The target is the type IIL restriction-modification enzyme MmeI from Acinetobacter, possibly just one domain of it.

Target sequence: MFFQHTSALTKSELEELSNLAFEILSIRENDSSKSLADLYSKATMPNDLRNAHIKLDKYVDSIYQKKSQKQINSDECRLSILSFLYNKMSIEG

Starting nanobody, numbered sequentially along the chain: QVQLQESGGGLVQAGGSLRLSCAASGSSFDHNILTWYRQAPGKQREWVATMLPGGLLVYASSVEGRFTLSRDNAKNTVYLQMNSLKPEDTAVYYCNLQRGLRGYWGQGTQVTVSS

Modelled complex:
């Protein structure tokens, strides 16, 4: 029977995640010339959006490594994390 | 189709404990994010605690040290153990499951903490 491994984020880690998520969402909102599909298409994704996602993804990876947690790396997981961070920011106001 | 059912709410005296459950059907927790929110009458919905993929936990400062997340993968259920309850913890507690861009909500379970 596997023991469930858990580890808590610190307040500063959560703040940095929120800052990185805010950068992504700000870029998405500021580019009125592109649909969401265009923003996330391999051929048309803006470099600043791509770089902002890389920054968030690298920071998430570093947290999992530091906490000795197994990371589940998929685009769906990464989008889930972004959506959580956005919802948290929207609720906390 | 993903469905979430909260349970375990009730009336408890201050200082007491309750364990909330969020049971999921139609999806496993391994690739998803499960979050507890709460909402008291006349107040905005408040984030409480989140389990990120792989078991990475994050708590709101108002509950840290008192509330604990855990899960039972065989039952496809996440638990929120609430200890040292205070009247200000009184709210309807909701679980939310995030899979990609899609969020799923339960209907909530009432927690009432009397002084």
């Amino acid at each position: 029977m596997f023991f469930q491994h858990t580890s808590a984020l610190t307040k500063s880690e959560l703040e940095e995640l929120s800052n990185l998520a805010f950068e992504i969402l700000s870029i998405r909102e500021n580019d009125s010339s592109k649909s969401l599909a265009d923003l996330y298409s391999k051929a048309t994704m803006p470099n600043d959006l791509r770089n902002a996602h890389i920054k968030l993804d690298k920071y998430v990876d570093s947290i999992y490594q530091k906490k000795s947690q197994k990371q589940i790396n998929s685009d769906e997981c990464r989008l889930s994390i972004l959506s959580f961070l956005y919802n948290k920011m929207s609720i906390e106001g | 189709q993903v469905q979430l059912q909260e349970s375990g709410g009730g009336l408890v005296q201050a200082g007491g404990s309750l364990r909330l459950s969020c049971a999921a059907s139609g999806s496993s927790f391994d690739h998803n994010i499960l979050t507890w929110y709460r909402q008291a009458p006349g107040k905005q919905r408040e984030w409480v605690a989140t389990m990120l993929p792989g078991g990475l936990l994050v708590y709101a400062s108002s509950v840290e040290g008192r509330f604990t997340l855990s899960r039972d993968n065989a039952k496809n259920t996440v638990y929120l153990q609430m200890n040292s309850l205070k009247p200000e913890d009184t709210a309807v507690y909701y679980c939310n499951l995030q899979r990609g861009l899609r969020g799923y909500w339960g209907q909530g379970t009432q927690v009432t903490v009397s002084s």

All the structures and effects on binding here are computational predictions, not measurements.

Problem: The binder's F29, in CDR1, has no stable contact with the target. Does replacing F with V at position 29 strengthen binding?

Solution: Yes, predicted binding improves, and this variant becomes the parent for the next trial. V29 makes no stable contact either, but the binder's H31, S70 and R71 pick up contacts with the target's K70, F3 and H5, respectively. The effect is probably indirect, perhaps a resettling of the loop.

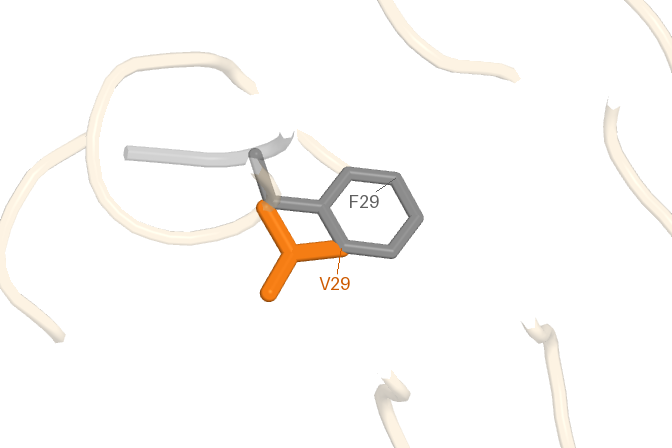
F to V at position 29, with the old side chain gray, the new one orange, and no target residue (blue in other close-ups) near enough to draw. The close-ups each come from a single predicted structure, whose polar contacts are dashed; the text counts only contacts that most of the models share.

Problem: In CDR2, L57 lies against the target's T6, S7 and A8, and its backbone hydrogen-bonds to that of target residues S7 and L9. Which binds more tightly, the parent or a variant with L to Q at position 57?

Solution: The parent, by a wide predicted margin. Q57 keeps the backbone bonds but packs only against A8. The binder shifts, and its G55 loses a backbone bond to the target's S7. A hydrophobic side chain may hold this stretch in place better than a polar one.

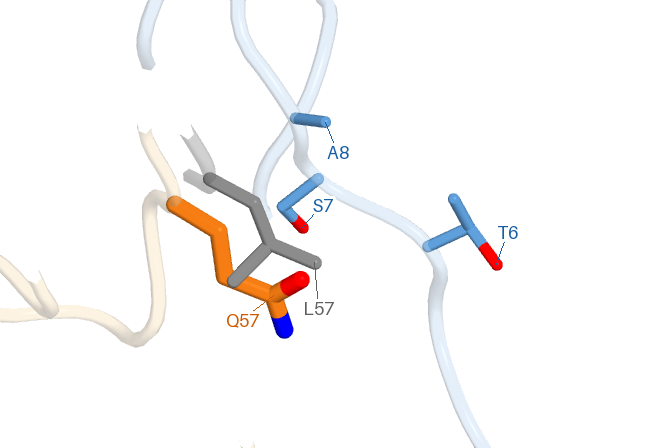
L to Q at position 57, beside target residues T6, S7 and A8.

Problem: L52, also in CDR2, rests on the target's F84. Suppose we change L to I at position 52. Would this make a poorer binder?

Solution: Yes, the prediction is poorer. I52 touches more of the target, adding S80 and I81, but the binder's D30 and H31 lose their salt bridge and hydrogen bond to the target's K70. Isoleucine branches closer to the backbone, which may disturb how the loops sit.

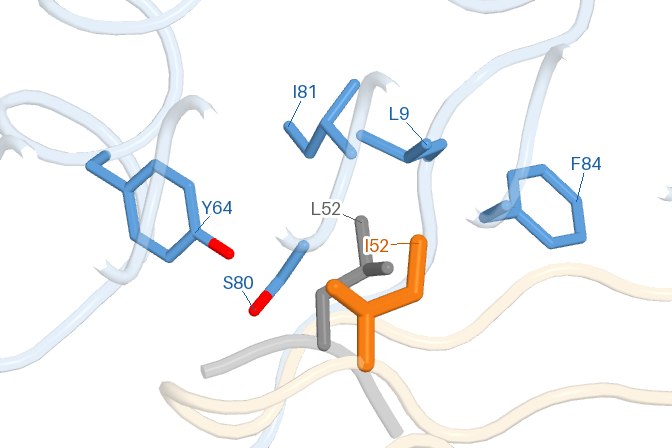
L to I at position 52, with target residues including S80, I81 and F84.

Problem: I33 in CDR1 packs against the target's S80, I81 and F84. Does I to A at position 33 leave binding unchanged?

Solution: No, predicted binding goes up, and the replacement joins V29 in the parent. A33 touches only F84, while the binder's framework gains contacts: Q44 and R45 with the target's I91, and W47 with its L14. A smaller side chain plausibly lets the binder settle better against the helix carrying F84.

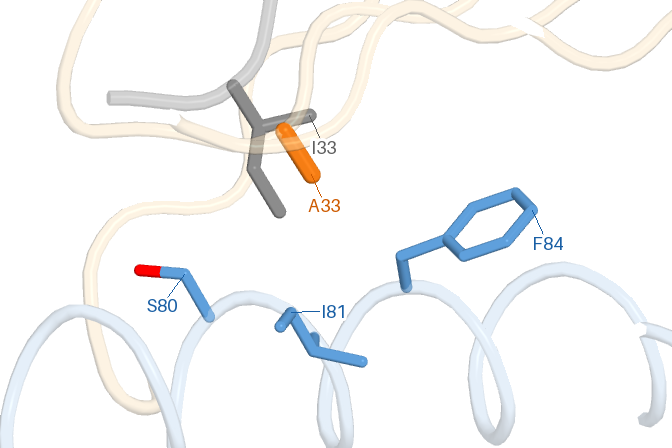
I to A at position 33, facing target residues S80, I81 and F84.

Problem: The parent's L52 still leans on the target's F84. If we swap L to E at position 52, does the binder hold on any differently?

Solution: Yes, it is predicted to lose much of its hold, and no reliable binding pose emerges. The likely cause is the cost of burying a negative charge against a hydrophobic surface.

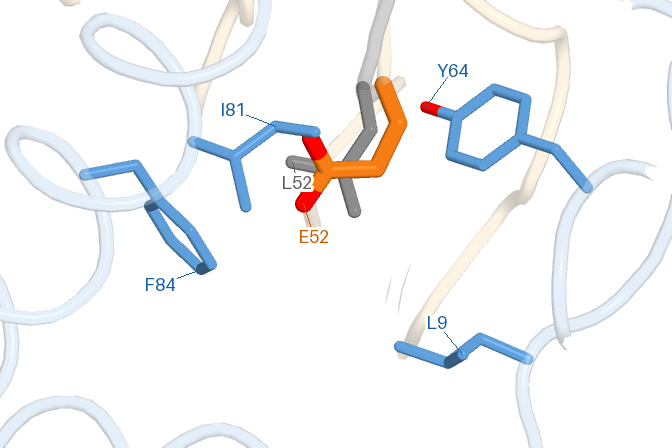
L to E at position 52, overlaid on the parent's pose, with target residues L9, Y64, I81 and F84.

Problem: A33 touches the target's F84, while Q98 in CDR3 hydrogen-bonds to the target's S80 and S83 and lies along F84 and N87. Do A to D at position 33 and Q to S at position 98 together strengthen binding?

Solution: No, predicted binding gets much weaker. D33 sits against S80, which the short S98 only grazes, and several framework contacts with the target's I91 disappear. The new charge near F84, the loss of glutamine's reach, or both could be responsible.

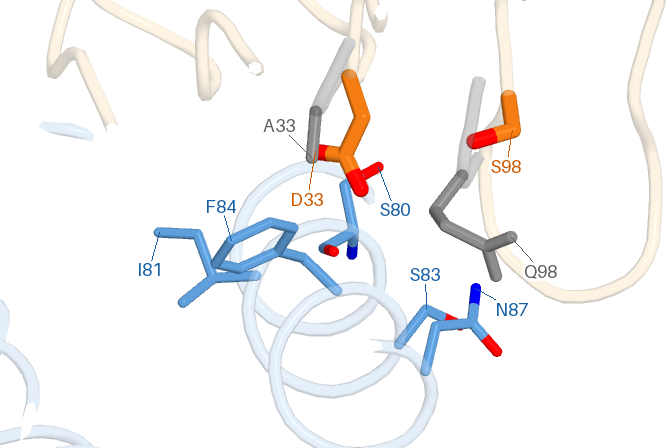
A to D at position 33 and Q to S at position 98, with target residues S80, I81, S83, F84 and N87.

Problem: In CDR2, L56 nestles among the target's S7, Y64 and K67, and Y59 brushes its K11. Compare the parent with a variant carrying L to Y at position 56 and Y to T at position 59: which binds more tightly?

Solution: The parent is predicted to bind far more tightly. Y56 keeps leucine's partners and adds the target's L9 and hydrogen bonding to S68, while T59 has no lasting contact. These contacts do not explain the large drop, and neither replacement can be singled out.

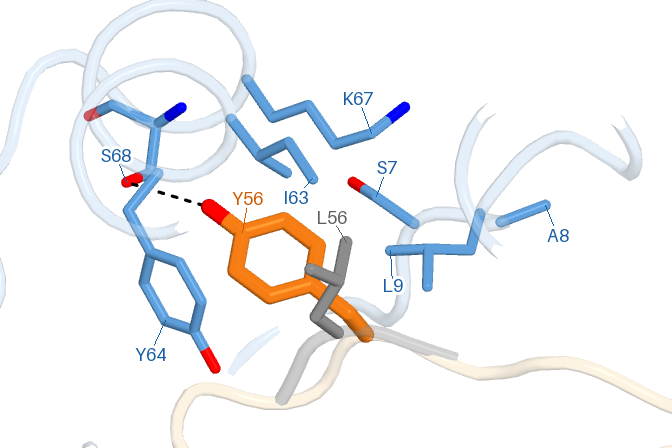
L to Y at position 56, with target residues including S7, L9, Y64, K67 and S68.

Problem: The backbone of G100 in CDR3 hydrogen-bonds to the target's S80 and S83. Would G to V at position 100 make this a poorer binder?

Solution: No, it is predicted to be about as good, and the parent stays. V100 gives up those bonds and just skims the target's L79. New contacts may compensate, including a bond from the binder's A33 backbone to S80.

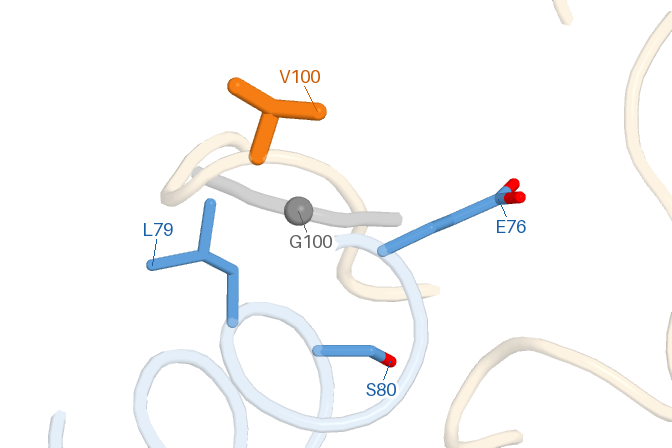
G to V at position 100, near target residues E76, L79 and S80.

Problem: L52 sits on the target's F84. Its neighbor P53 packs against the target's C77 and I81, with a backbone hydrogen bond to Y64. Do L to I at position 52 and P to K at position 53 leave binding unchanged?

Solution: No, predicted binding falls sharply. I52 again spreads onto S80 and I81, while K53 trades proline's packing for contacts with the target's S80 and E76, including a salt bridge to the latter. I52 alone hurt an earlier parent, and losing proline's rigidity may add to the cost.

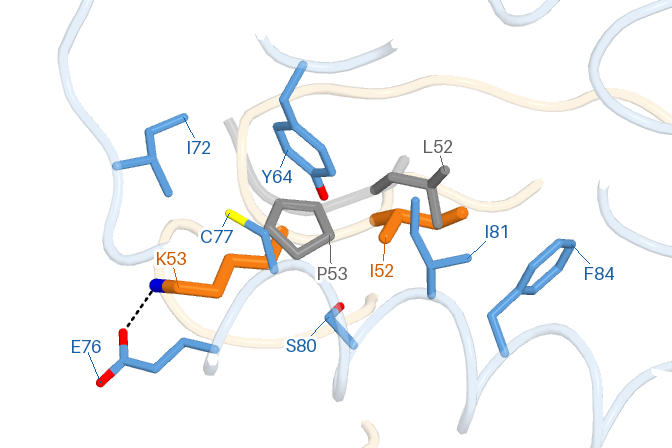
L to I at position 52 and P to K at position 53, with target residues including Y64, E76, S80, I81 and F84.

Problem: L57 now packs on the target's T6 and pairs its backbone with S7 and L9. With L to I at position 57, does the binder hold on any differently?

Solution: Not really; predicted binding is much the same, so leucine stays. I57 preserves all of these contacts. Given the glutamine result, hydrophobic character seems to matter more here than exact shape.

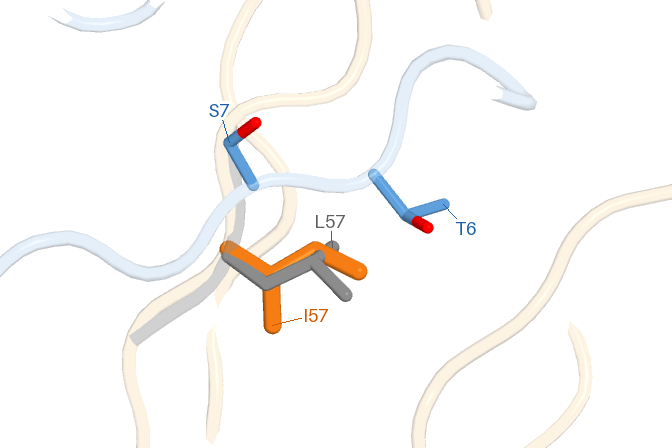
L to I at position 57, beside target residues T6 and S7.

Problem: L101 in CDR3 makes only glancing contact with the target's L79 and S83. Does L to V at position 101 strengthen binding?

Solution: No, predicted binding stays roughly where it was, and the parent is retained. V101 packs against L79, but this looks like an edge position where either hydrophobic residue will do.

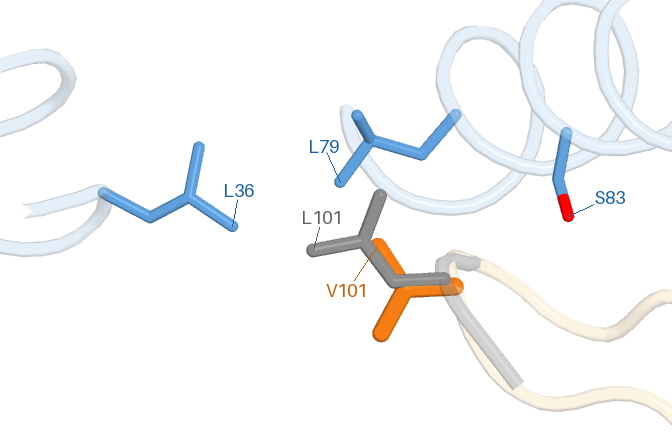
L to V at position 101, with target residues L36, L79 and S83.

Problem: P53 tucks against the target's C77 and I81 and bonds to Y64 through its backbone. Which binds more tightly, the parent or a variant with only P to R at position 53?

Solution: The parent, according to the prediction. R53 keeps Y64 and C77 and forms a salt bridge with the target's E76, but loses I81. As with lysine, the charge pair apparently fails to make up for proline's compact, rigid fit.

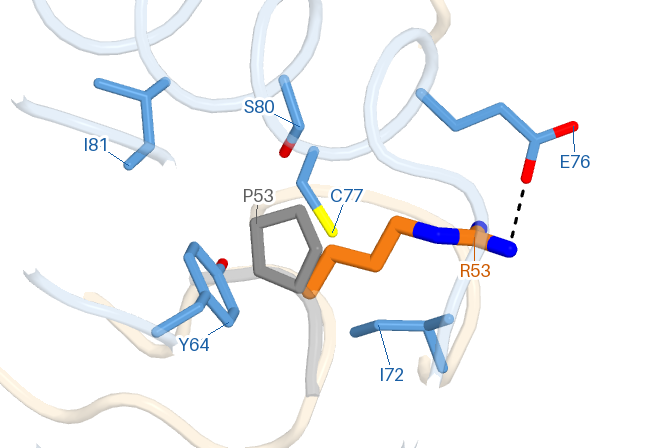
P to R at position 53, with target residues including Y64, E76, C77 and I81.

Problem: V58 in CDR2 packs against the target's L9 and L14, and R99 in CDR3 forms a salt bridge with its E76. Suppose we change V to A at position 58 and R to E at position 99. Would the binder be poorer?

Solution: No, it is predicted to be better, and both replacements enter the parent. A58 keeps only L9, and E99 puts a negative charge near E76, which would normally be unfavorable. Meanwhile the binder's L57 and Y59 gain packing on the target's A8, and its A33 backbone bonds to S80. The smaller alanine may let CDR2 settle closer, but neither replacement is tested alone.

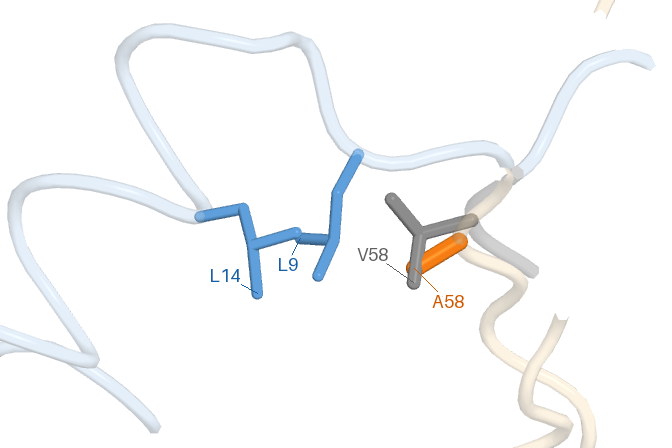
V to A at position 58, with target residues L9 and L14.

Problem: L52 contacts the target's F84, and L56 its S7, L9, Y64 and K67. Do L to G at position 52 and L to R at position 56 leave binding unchanged?

Solution: No, predicted binding drops steeply, with no dependable pose. Glycine removes the side chain that meets F84, and arginine brings a positive charge toward K67 and a largely hydrophobic patch. Either could be to blame.

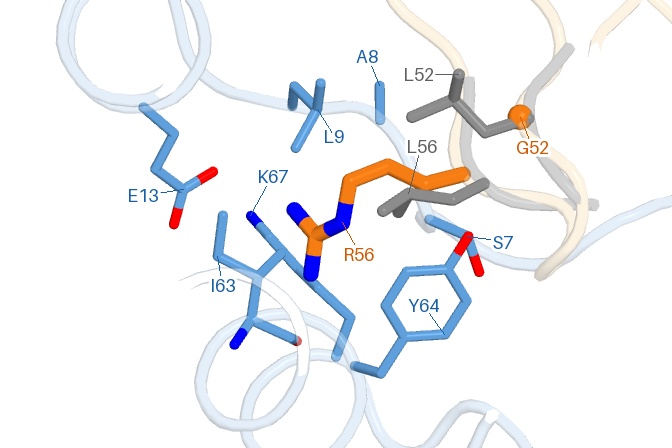
L to G at position 52 and L to R at position 56, overlaid on the parent's pose, with target residues including L9, Y64 and K67.

Problem: H31 in CDR1 lightly brushes the target's E76, C77 and S80. If we swap H to N at position 31, does the hold change?

Solution: Not really; the prediction is about the same, and histidine stays. N31 is just as loosely placed by C77 and S80, so there is probably little to gain or lose.

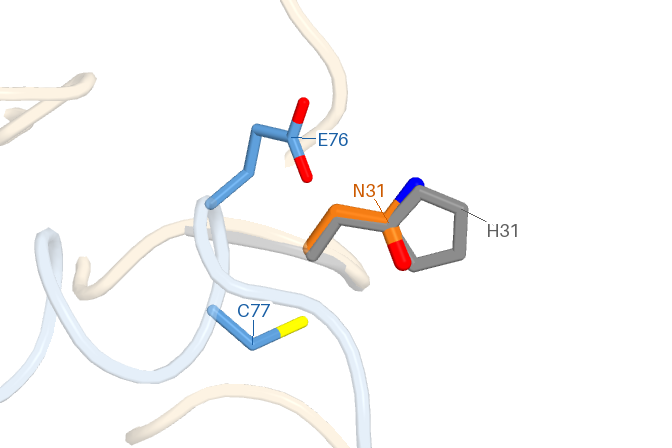
H to N at position 31, near target residues E76 and C77.

Problem: L56 spans the target's S7, L9, Y64 and K67. Does L to P at position 56 strengthen binding?

Solution: No, predicted binding holds roughly level, and the parent stands. P56 retains only Y64, and the binder's L57 loses its backbone bond to S7. Proline's stiffness may offset these losses; leucine's full set of contacts seems not to be essential.

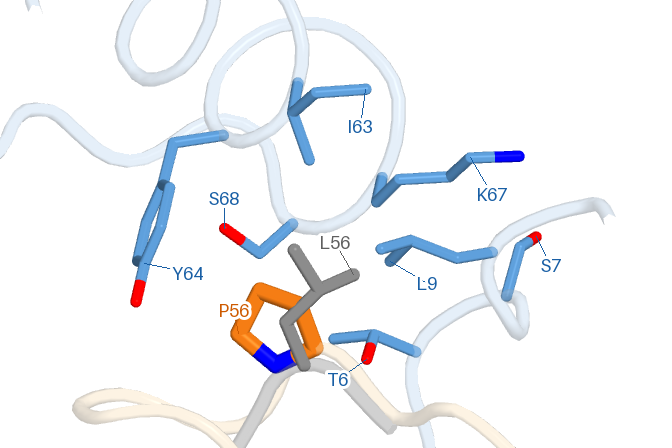
L to P at position 56, with target residues including S7, L9, Y64 and K67.

Problem: T50 in CDR2 lies against the target's F84. Which binds more tightly, the parent or a variant with T to W at position 50?

Solution: The parent, and the predicted gap is large. W50 adds the target's L14, I81 and L85, but the binder's A33 loses S80 and F84, and its Y37 loses a hydrogen bond to the target's N87. The bulky ring probably props the surfaces apart.

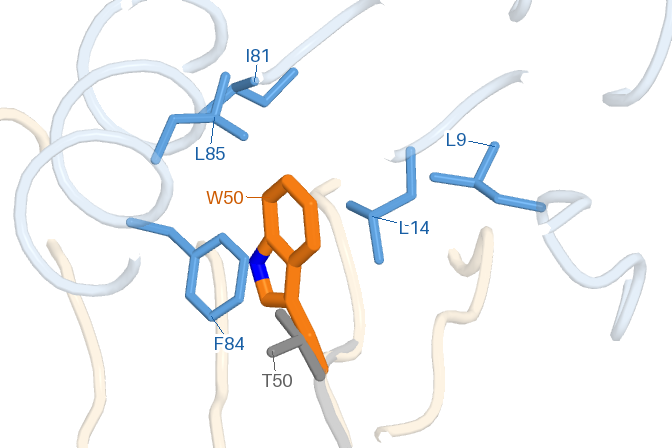
T to W at position 50, with target residues L9, L14, I81, F84 and L85.

Problem: Starting again from T50 against the target's F84, would T to L at position 50 give a poorer binder?

Solution: Yes, predicted binding is weaker, though less so than with tryptophan. L50 still meets F84, but the binder's A33 and L52 both lose touch with it. Even this modest growth seems to crowd the neighbors off the ring.

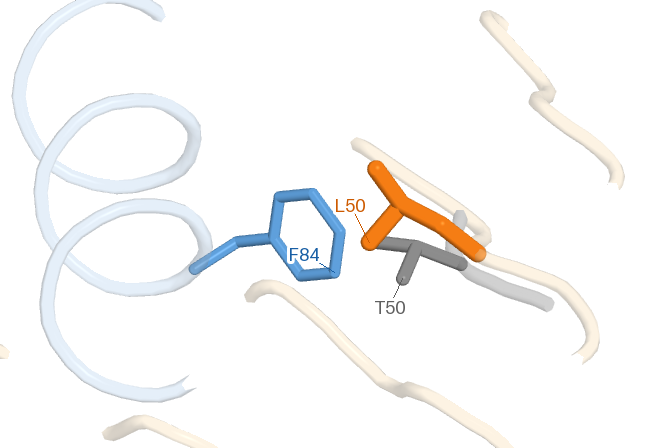
T to L at position 50, against target residue F84.

Problem: T50 touches the target's F84, and L56 its S7, L9, Y64 and K67. Do T to N at position 50 and L to K at position 56 leave binding unchanged?

Solution: No, predicted binding is far weaker, and no trustworthy pose is found. An amide beside F84 and a positive charge near K67 are both plausible causes, and this trial cannot separate them.

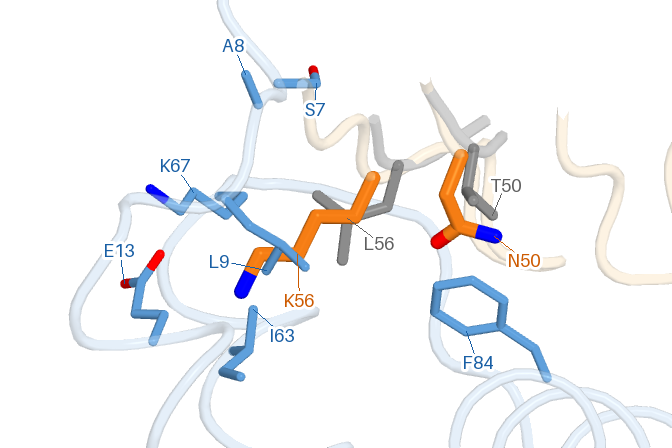
T to N at position 50 and L to K at position 56, overlaid on the parent's pose, with target residues including L9, K67 and F84.

The best design carries F to V at position 29, I to A at position 33, V to A at position 58 and R to E at position 99. It has a confidently modelled interface and is predicted to bind far better than the starting nanobody.

Final sequence: QVQLQESGGGLVQAGGSLRLSCAASGSSVDHNALTWYRQAPGKQREWVATMLPGGLLAYASSVEGRFTLSRDNAKNTVYLQMNSLKPEDTAVYYCNLQEGLRGYWGQGTQVTVSS

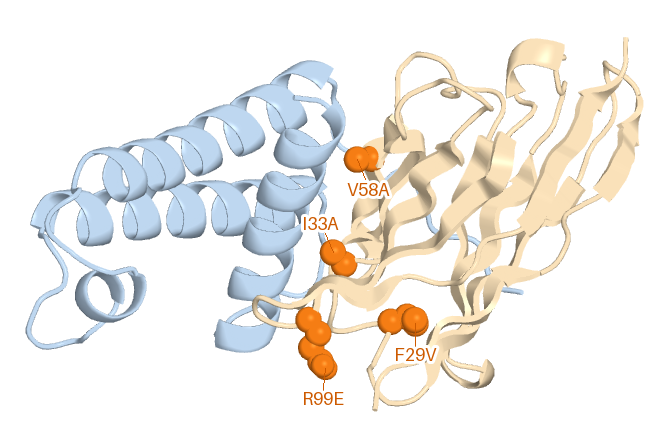
The final complex, with the target pale blue, the binder pale orange and the side chains that differ from the start as orange spheres.

The predictions favor a close, uncharged fit around the target's F84, with a small alanine at binder position 33, threonine at 50 and leucine at 52. Beside them, the binder's P53 fits against the target's C77 and I81, and Q98 supplies hydrogen bonds to the target's S80 and S83. Framework residues W47, Y37, R45 and W105 cover the target's surface from F84 to I91.

Along the target's S7 to L9, the predictions favor backbone pairing with leucine or isoleucine at binder position 57, next to leucine or proline at 56. Alanine at 58 and glutamate at 99 are supported only as a pair. Binder positions 31, 100 and 101 tolerate the replacements tried.

They argue against extra bulk at 50, isoleucine or glutamate at 52, glutamine at 57 and giving up P53 for a salt bridge. Charges at 33 and 56 are suspect too, though they appear only in paired replacements. On this target, a side chain that touches more residues often fares worse in prediction, apparently because it unseats its neighbors.